# A nanobody against a Nocardia DUF2283 protein

A tyrosine sits on a loop beside the strands of our target, a DUF2283 domain-containing protein from Nocardia. The binder is a nanobody that reaches across both loop and strands. Every structure and binding outcome here is computed, not measured.

Target: MNPDLIDYVTWDDQHNVAYLALRQNTAGPRYAARTLPVQDSTDNEVVAALDFGADGELIGIELLRADSQLSAALKAKARTASETE

Starting nanobody: QLQLVESGGGLVQPGGSLRLSCEASGFISSIDKTYWYRQAPGKQRELVAFILRDGNTDYADSVKGRFTISRDNAKNTVYLQMNSLRPEDTAIYYCVTGVFRPGLIQNYWGKGTPVTVSS

Backbone model:
Amino acid sequence: MNPDLIDYVTWDDQHNVAYLALRQNTAGPRYAARTLPVQDSTDNEVVAALDFGADGELIGIELLRADSQLSAALKAKARTASETE
Amino acid sequence: QLQLVESGGGLVQPGGSLRLSCEASGFISSIDKTYWYRQAPGKQRELVAFILRDGNTDYADSVKGRFTISRDNAKNTVYLQMNSLRPEDTAIYYCVTGVFRPGLIQNYWGKGTPVTVSS
Repeated sequence: MNPDLIDYVTWDDQHNVAYLALRQNTAGPRYAARTLPVQDSTDNEVVAALDFGADGELIGIELLRADSQLSAALKAKARTASETE
Repeated sequence: QLQLVESGGGLVQPGGSLRLSCEASGFISSIDKTYWYRQAPGKQRELVAFILRDGNTDYADSVKGRFTISRDNAKNTVYLQMNSLRPEDTAIYYCVTGVFRPGLIQNYWGKGTPVTVSS
């Protein structure tokens, strides 16, 4: 089984952030109804954020230290900000 | 094409206040949420506050009780009111807006507005 649970990846190399959008079961845009920051306990810096839709489903993950947090495979999958502008 | 312009930064004494503005222009109204980040020289970028499409807000522990994020939809502007400023708040502050586009969420960044809190 090889399900693609990550719909797309964006990577803003200039600002060192990335977004992992998870596959949705519903049509149309899904806005974050709740965002949960994830802190690194060693320096109390937020290093990621989890976005949840109105139904409570995880819809995306924002990575705030993308160059160290993305694997090489995810970097290869990613769209850059310059390509989307 | 969405553009974000930050303003309101400057030099302020400890204990002072500043209000940062993030005005969106050229925009189509699919904004999901808006963040304020800051980055001091030689440090990692730090999330400061965010406001969601429905108006819910949250703050980093380091600024909670001192900073307030708000939005004026008529002006397409998000504000960061910064009170009781400290030298450790010195940084370049960036607003970032997530926008739904067909098939993806795209973040747009402002150029940054510097804030210096003199010790």

Numbering is sequential along each chain, with no antibody scheme. That tyrosine is target Y31, and the strands carry the acidic target residues D12, D51 and E62. Substitutions are always in the binder, and each variant is built on the current lead, initially the starting nanobody.

## The target's tyrosine loop and its surroundings

Problem: How should F100I+I105V, both in CDR3, rank against the current lead?

Solution: Level with it in predicted binding. Binder F100 rests against target P29, R30 and Y31, whereas isoleucine only grazes that region. Valine at 105 keeps both the packing on target Y19 and the backbone hydrogen bond to target Y8. Neither substitution is kept.

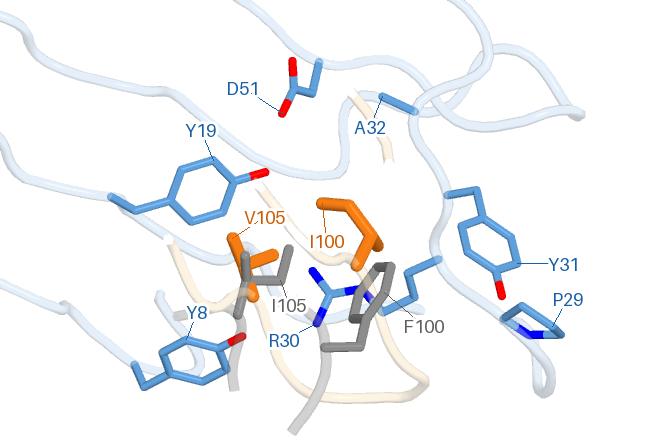
F100I+I105V, with old side chains gray, new ones orange, and target residues including Y8, Y19 and Y31 blue. The close-ups each come from a single predicted structure, whose polar contacts are dashed; the text counts only contacts that most of the models share.

Problem: Is R53L, in CDR2, an upgrade?

Solution: No, it's a predicted downgrade and is dropped. Arginine lies against target Y31, and its flat, charged tip may suit the ring better than leucine does. That remains an inference, since the variant cannot be placed reliably.

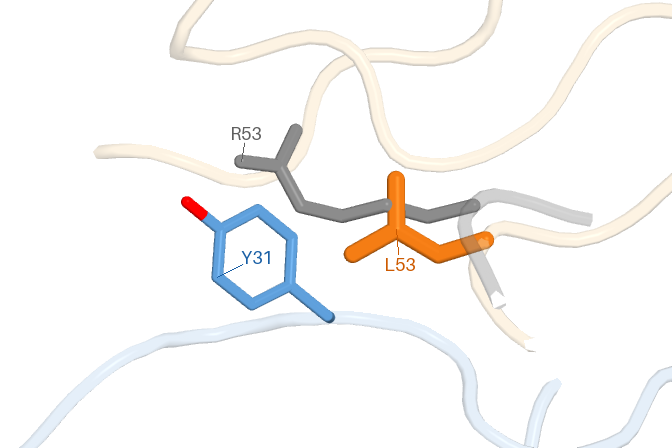
R53L beside target Y31.

Problem: How does D32I, in CDR1, bind compared with the current lead?

Solution: More weakly, by prediction, so aspartate stays. It touches target Y31 and hydrogen-bonds to the backbone of target A32. An isoleucine side chain cannot make that bond, but without a trustworthy pose we cannot separate lost polarity from awkward shape.

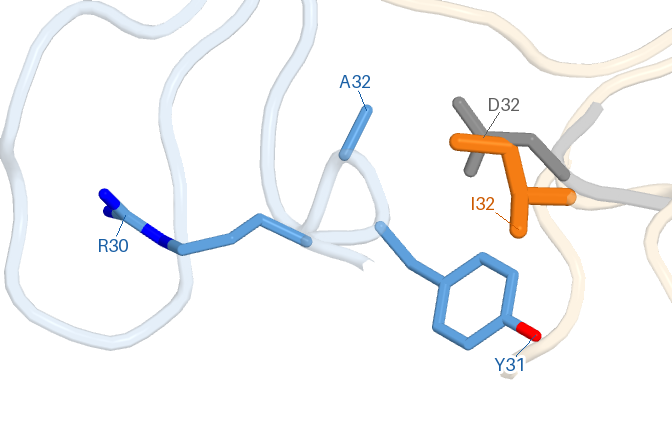
D32I laid onto the earlier pose, near target R30, Y31 and A32.

Problem: Does S30L+L104E cost us any binding?

Solution: No, predicted binding holds, though the pair is not kept. Position 30 in CDR1 only brushes target Y31 as either serine or leucine. In CDR3, glutamate gives up most of leucine's contact with target Y8, suggesting that this packing is dispensable.

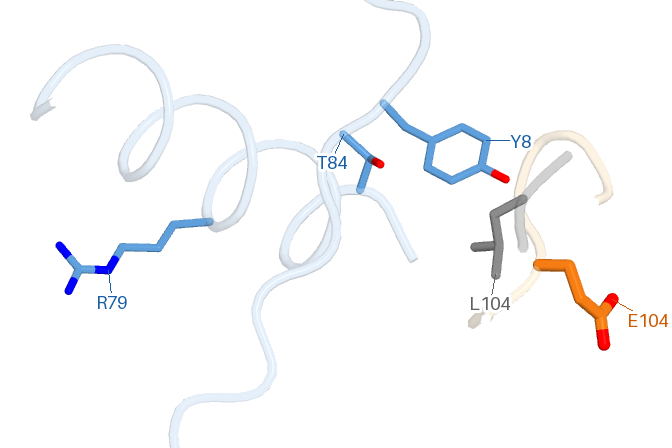
L104E near target Y8, R79 and T84.

Problem: Where should K33S, in CDR1, rank?

Solution: Below the current lead in predicted binding, so lysine stays. It hydrogen-bonds to target T35 and forms a salt bridge with target D51. Serine probably lacks the reach and charge to replace it, although the variant's placement is uncertain.

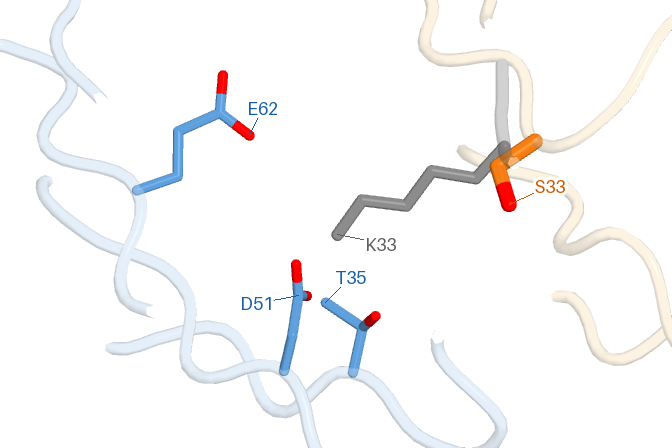
K33S laid onto the earlier pose, near target T35, D51 and E62.

Problem: Is F100M an upgrade?

Solution: No, it's a predicted sideways move and is set aside. Flexible methionine still meets target R30 and Y31, though it no longer packs against target P29. An aromatic ring appears optional at this CDR3 position.

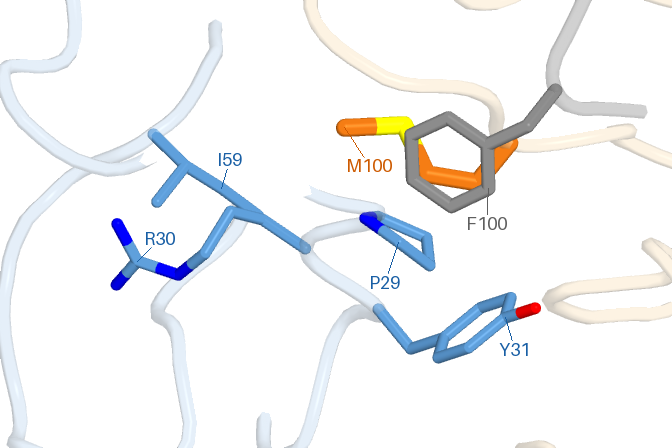
F100M with target P29, R30, Y31 and I59.

## The acidic strands and their edges

Problem: How does G98K, in CDR3, bind compared with the current lead?

Solution: It is predicted to bind far more tightly and becomes the current lead. Glycine makes no lasting contact, while lysine lies along target Y19 and forms a salt bridge with target E62. It plausibly suits this spot twice over, offering a hydrocarbon stem to the ring and a positive tip to the acid.

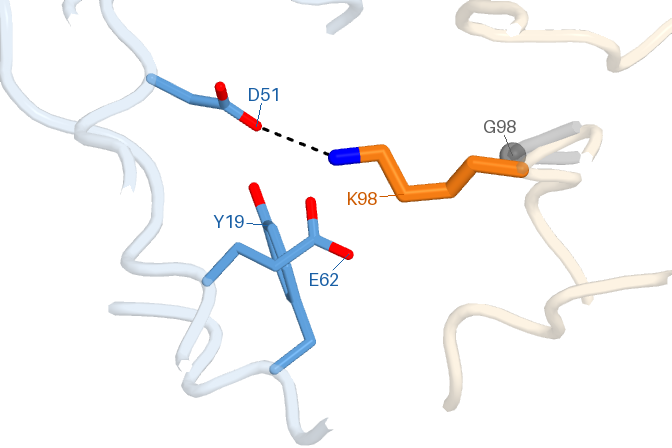
G98K with target Y19, D51 and E62.

Problem: Does F100I alone cost anything, now that binder K98 is present?

Solution: No, modelled binding holds. Isoleucine retains packing on target P29 and Y31, though not R30, so a smaller hydrophobic group seems sufficient. The current lead is unchanged.

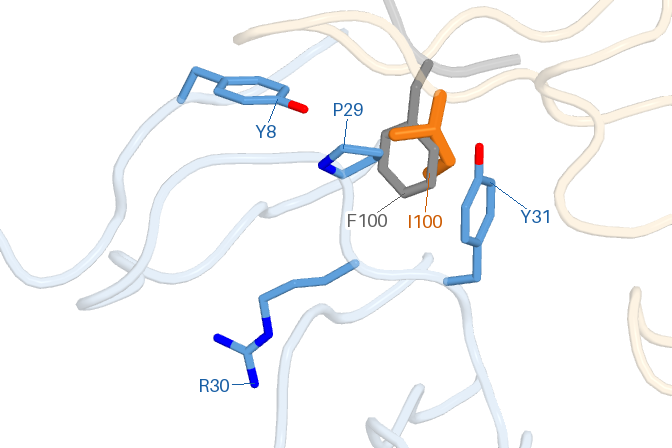
F100I with target Y8, P29, R30 and Y31.

Problem: How should I31M, in CDR1, be ranked?

Solution: Below the current lead in predicted binding, and it is dropped. Binder I31 only skims target Y31, and methionine has no consistent contact. Next door, binder D32 loses its hydrogen bond to target A32, while binder K33 gains a salt bridge with target E62. Isoleucine may help shape CDR1, but these mixed changes do not settle the cause.

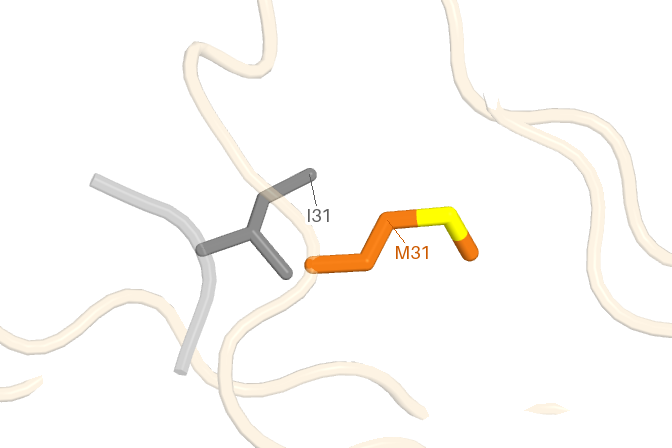
I31M, with no target residue close enough to draw.

Problem: Is Y35P, at the end of CDR1, an upgrade?

Solution: No, the prediction is a sideways move, so tyrosine stays. Proline gives up both the hydrogen bond and the packing with target E62. Binder K33 picks up a salt bridge to that glutamate, which may compensate, although it also loses its bond to target T35.

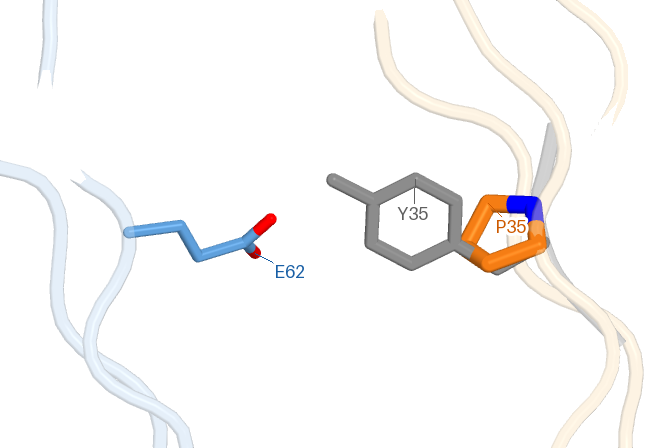
Y35P beside target E62.

Problem: How does G103S, in CDR3, compare in binding?

Solution: It is expected to bind about as well as the current lead and is not kept. Serine, like glycine, makes only glancing contact with target Y8 and R79. Elsewhere, binder N107 gains a hydrogen bond to target E62 and binder Y35 loses packing there, with no evident net benefit.

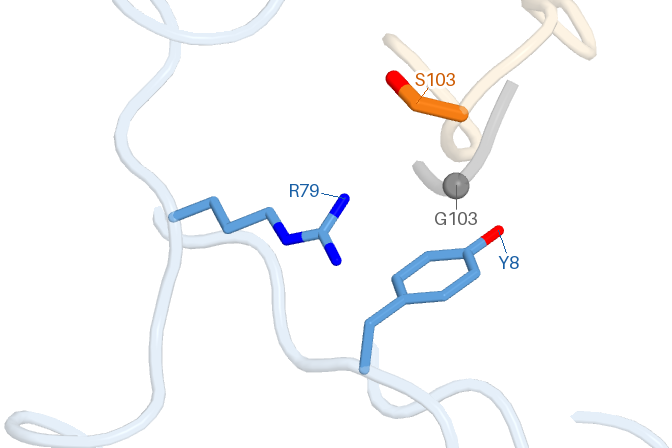
G103S near target Y8 and R79.

Problem: Does S30N+F100L cost us any binding?

Solution: No, it gains predicted binding, and both substitutions join the current lead. Asparagine reaches farther than serine and turns a faint touch on target Y31 into a hydrogen bond. Leucine preserves the packing on target P29 and Y31. The new bond is a tempting explanation, but this variant cannot divide the credit.

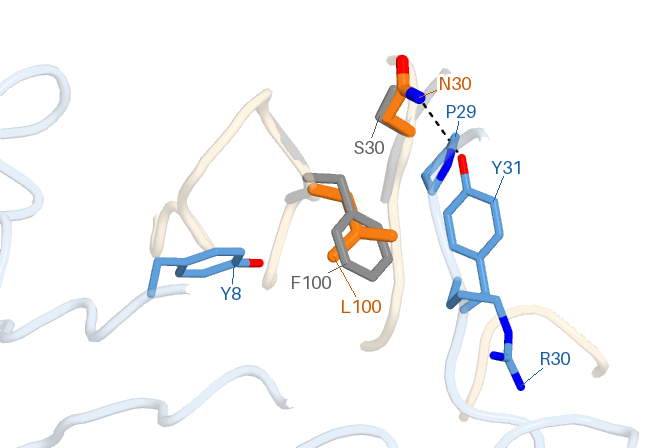
S30N+F100L with target Y8, P29, R30 and Y31.

Problem: Where should Y35K rank?

Solution: Level with the current lead, by prediction, and it is not kept. Lysine replaces tyrosine's hydrogen bond and packing on target E62 with a salt bridge. Meanwhile, binder K98 switches from target E62 to D51, so the added charge may mostly reshuffle partners in a patch already well served.

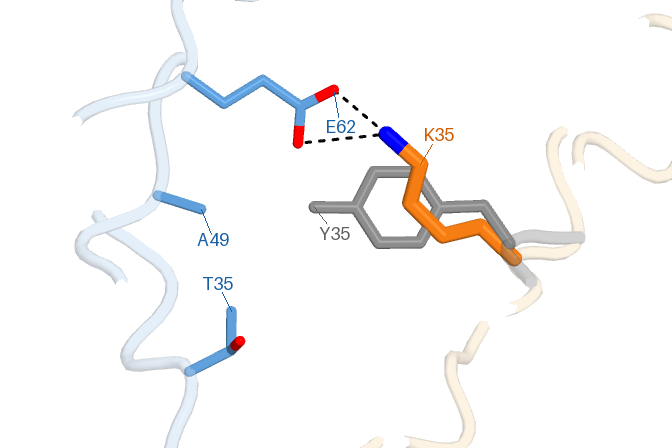
Y35K with target T35, A49 and E62.

## The CDR3 rim

Problem: Is Y108S an upgrade?

Solution: No, it's a computed sideways move, and tyrosine stays. Neither side chain holds a contact with the target, which probably explains why removing a large ring matters so little.

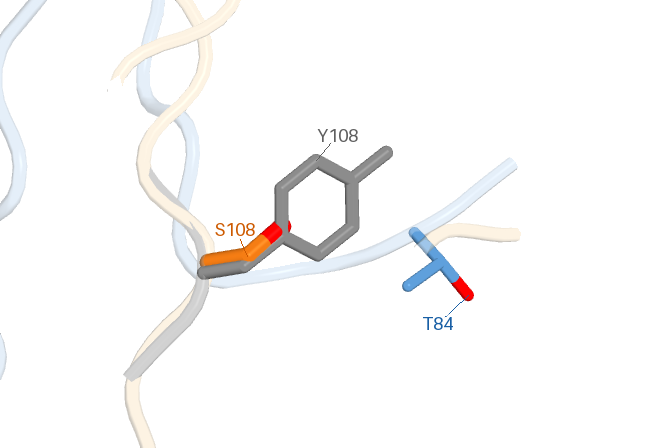
Y108S with target T84.

Problem: How does G103D bind compared with the current lead?

Solution: About equally well in the prediction, so glycine stays. In the current lead, this position has a backbone hydrogen bond to target R79. Aspartate keeps it and adds a salt bridge to the same arginine. A peripheral charge pair may barely repay the cost of displacing water.

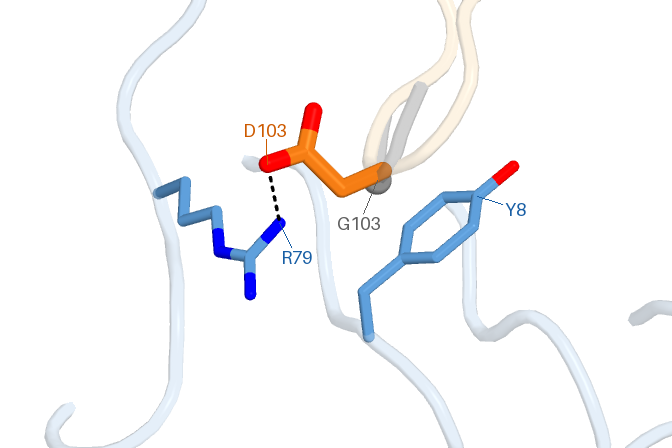
G103D near target Y8 and R79.

## From the tyrosine loop across the strands

Problem: Does D32M cost us anything?

Solution: No, predicted binding holds, and the current lead stands. Methionine loses the hydrogen bond to target A32, but it packs against target Y19 as well as Y31 and removes a negative charge near target D51. These effects may cancel. The contrast with D32I could reflect methionine's unbranched shape or the other substitutions now present.

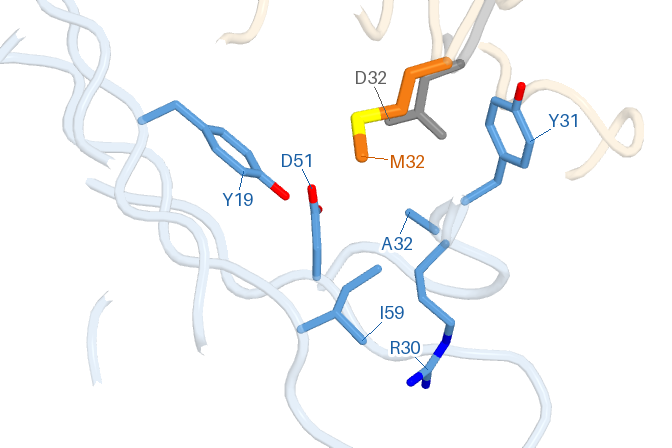
D32M among target residues including Y19, Y31, A32 and D51.

Problem: How should L52W, in CDR2, be ranked?

Solution: Far below the current lead in predicted binding, so leucine stays. It fits against target A33 and R34, whereas tryptophan meets target T35 and A49 and the whole binder shifts. Binder N30 and D32 lose their contacts with target Y31, and binder K33 loses its hydrogen bond to target T35. The double ring is probably too bulky for the original fit.

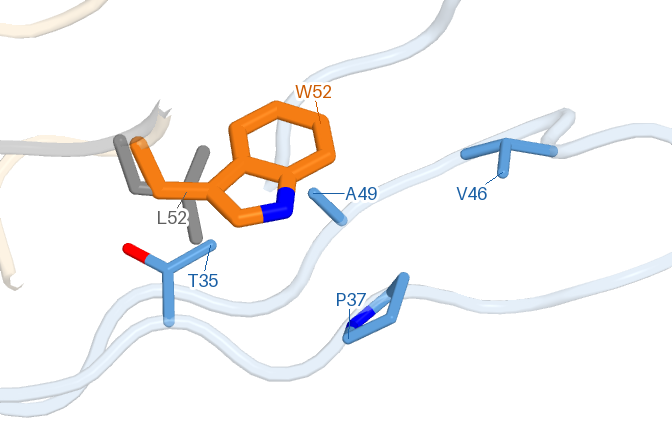
L52W, with the old binder laid onto the new pose, near target T35, P37, V46 and A49.

Problem: Is N30I an upgrade?

Solution: No, it's a predicted downgrade and is dropped. Isoleucine trades the hydrogen bond to target Y31 for nonpolar contact, and binder D32 stops packing on that ring. This isolates position 30 and suggests that asparagine's bond matters, one that neither serine nor leucine makes.

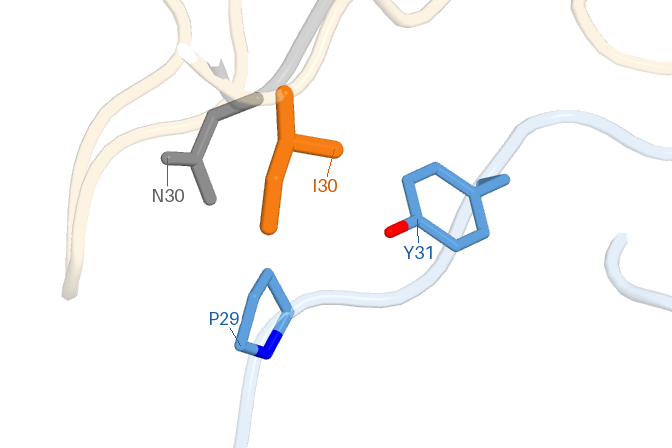
N30I with target P29 and Y31.

Problem: How does N107Y, in CDR3, bind compared with the current lead?

Solution: More tightly, by prediction, and it is carried forward. Asparagine hydrogen-bonds to target D12, while tyrosine instead packs against target V17 and E62 and hydrogen-bonds to the latter. The binder's lysines also rearrange: K33 gains a salt bridge with target E62, as K98 leaves that acid and hydrogen-bonds to target Y19. A ring with a polar tip seems suited to this partly nonpolar, partly acidic surface.

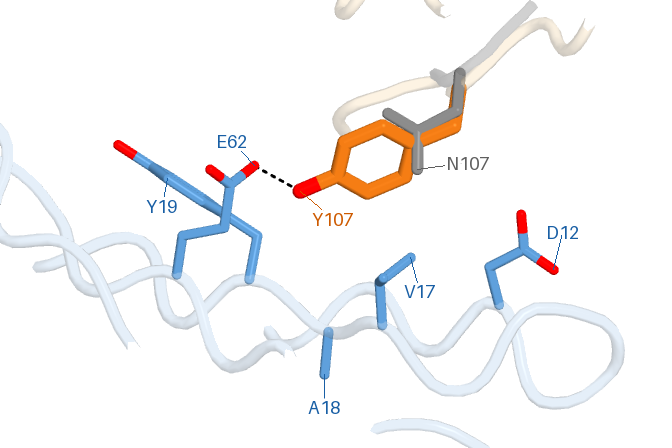
N107Y with target D12, V17, A18, Y19 and E62.

## The whole interface

The best design overall is S30N+G98K+F100L+N107Y. It has a confidently modelled interface and is predicted to bind far better than the starting nanobody.

Final nanobody: QLQLVESGGGLVQPGGSLRLSCEASGFISNIDKTYWYRQAPGKQRELVAFILRDGNTDYADSVKGRFTISRDNAKNTVYLQMNSLRPEDTAIYYCVTKVLRPGLIQYYWGKGTPVTVSS

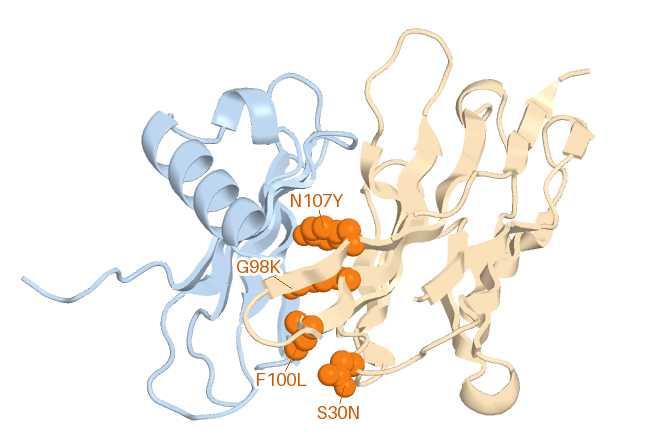
The final complex, with the target pale blue, the binder pale orange and the side chains that differ from the start as orange spheres.

What does this target want from a binder? Over its acidic strands, the predictions favor long, positive side chains at binder positions 33 and 98, within reach of target D51 and E62. They also favor tyrosine at 107, spanning target V17 and E62.

Around target Y31, they favor a hydrogen-bonding asparagine at binder position 30 and arginine at 53, with isoleucine at 31 perhaps supporting the loop. Position 100 accepts several hydrophobic side chains. Binder F50, I105 and W109 also pack against the strands in the model, although no variant tests them alone.

Above all, the predictions argue against replacing the leucine at binder position 52 with bulky tryptophan. They also disfavor isoleucine at 30 or 32, methionine at 31, serine at 33 and leucine at 53. Positions 35, 103, 104 and 108 tolerate the substitutions tried, and even a new salt bridge at 35 or 103 brings no predicted gain.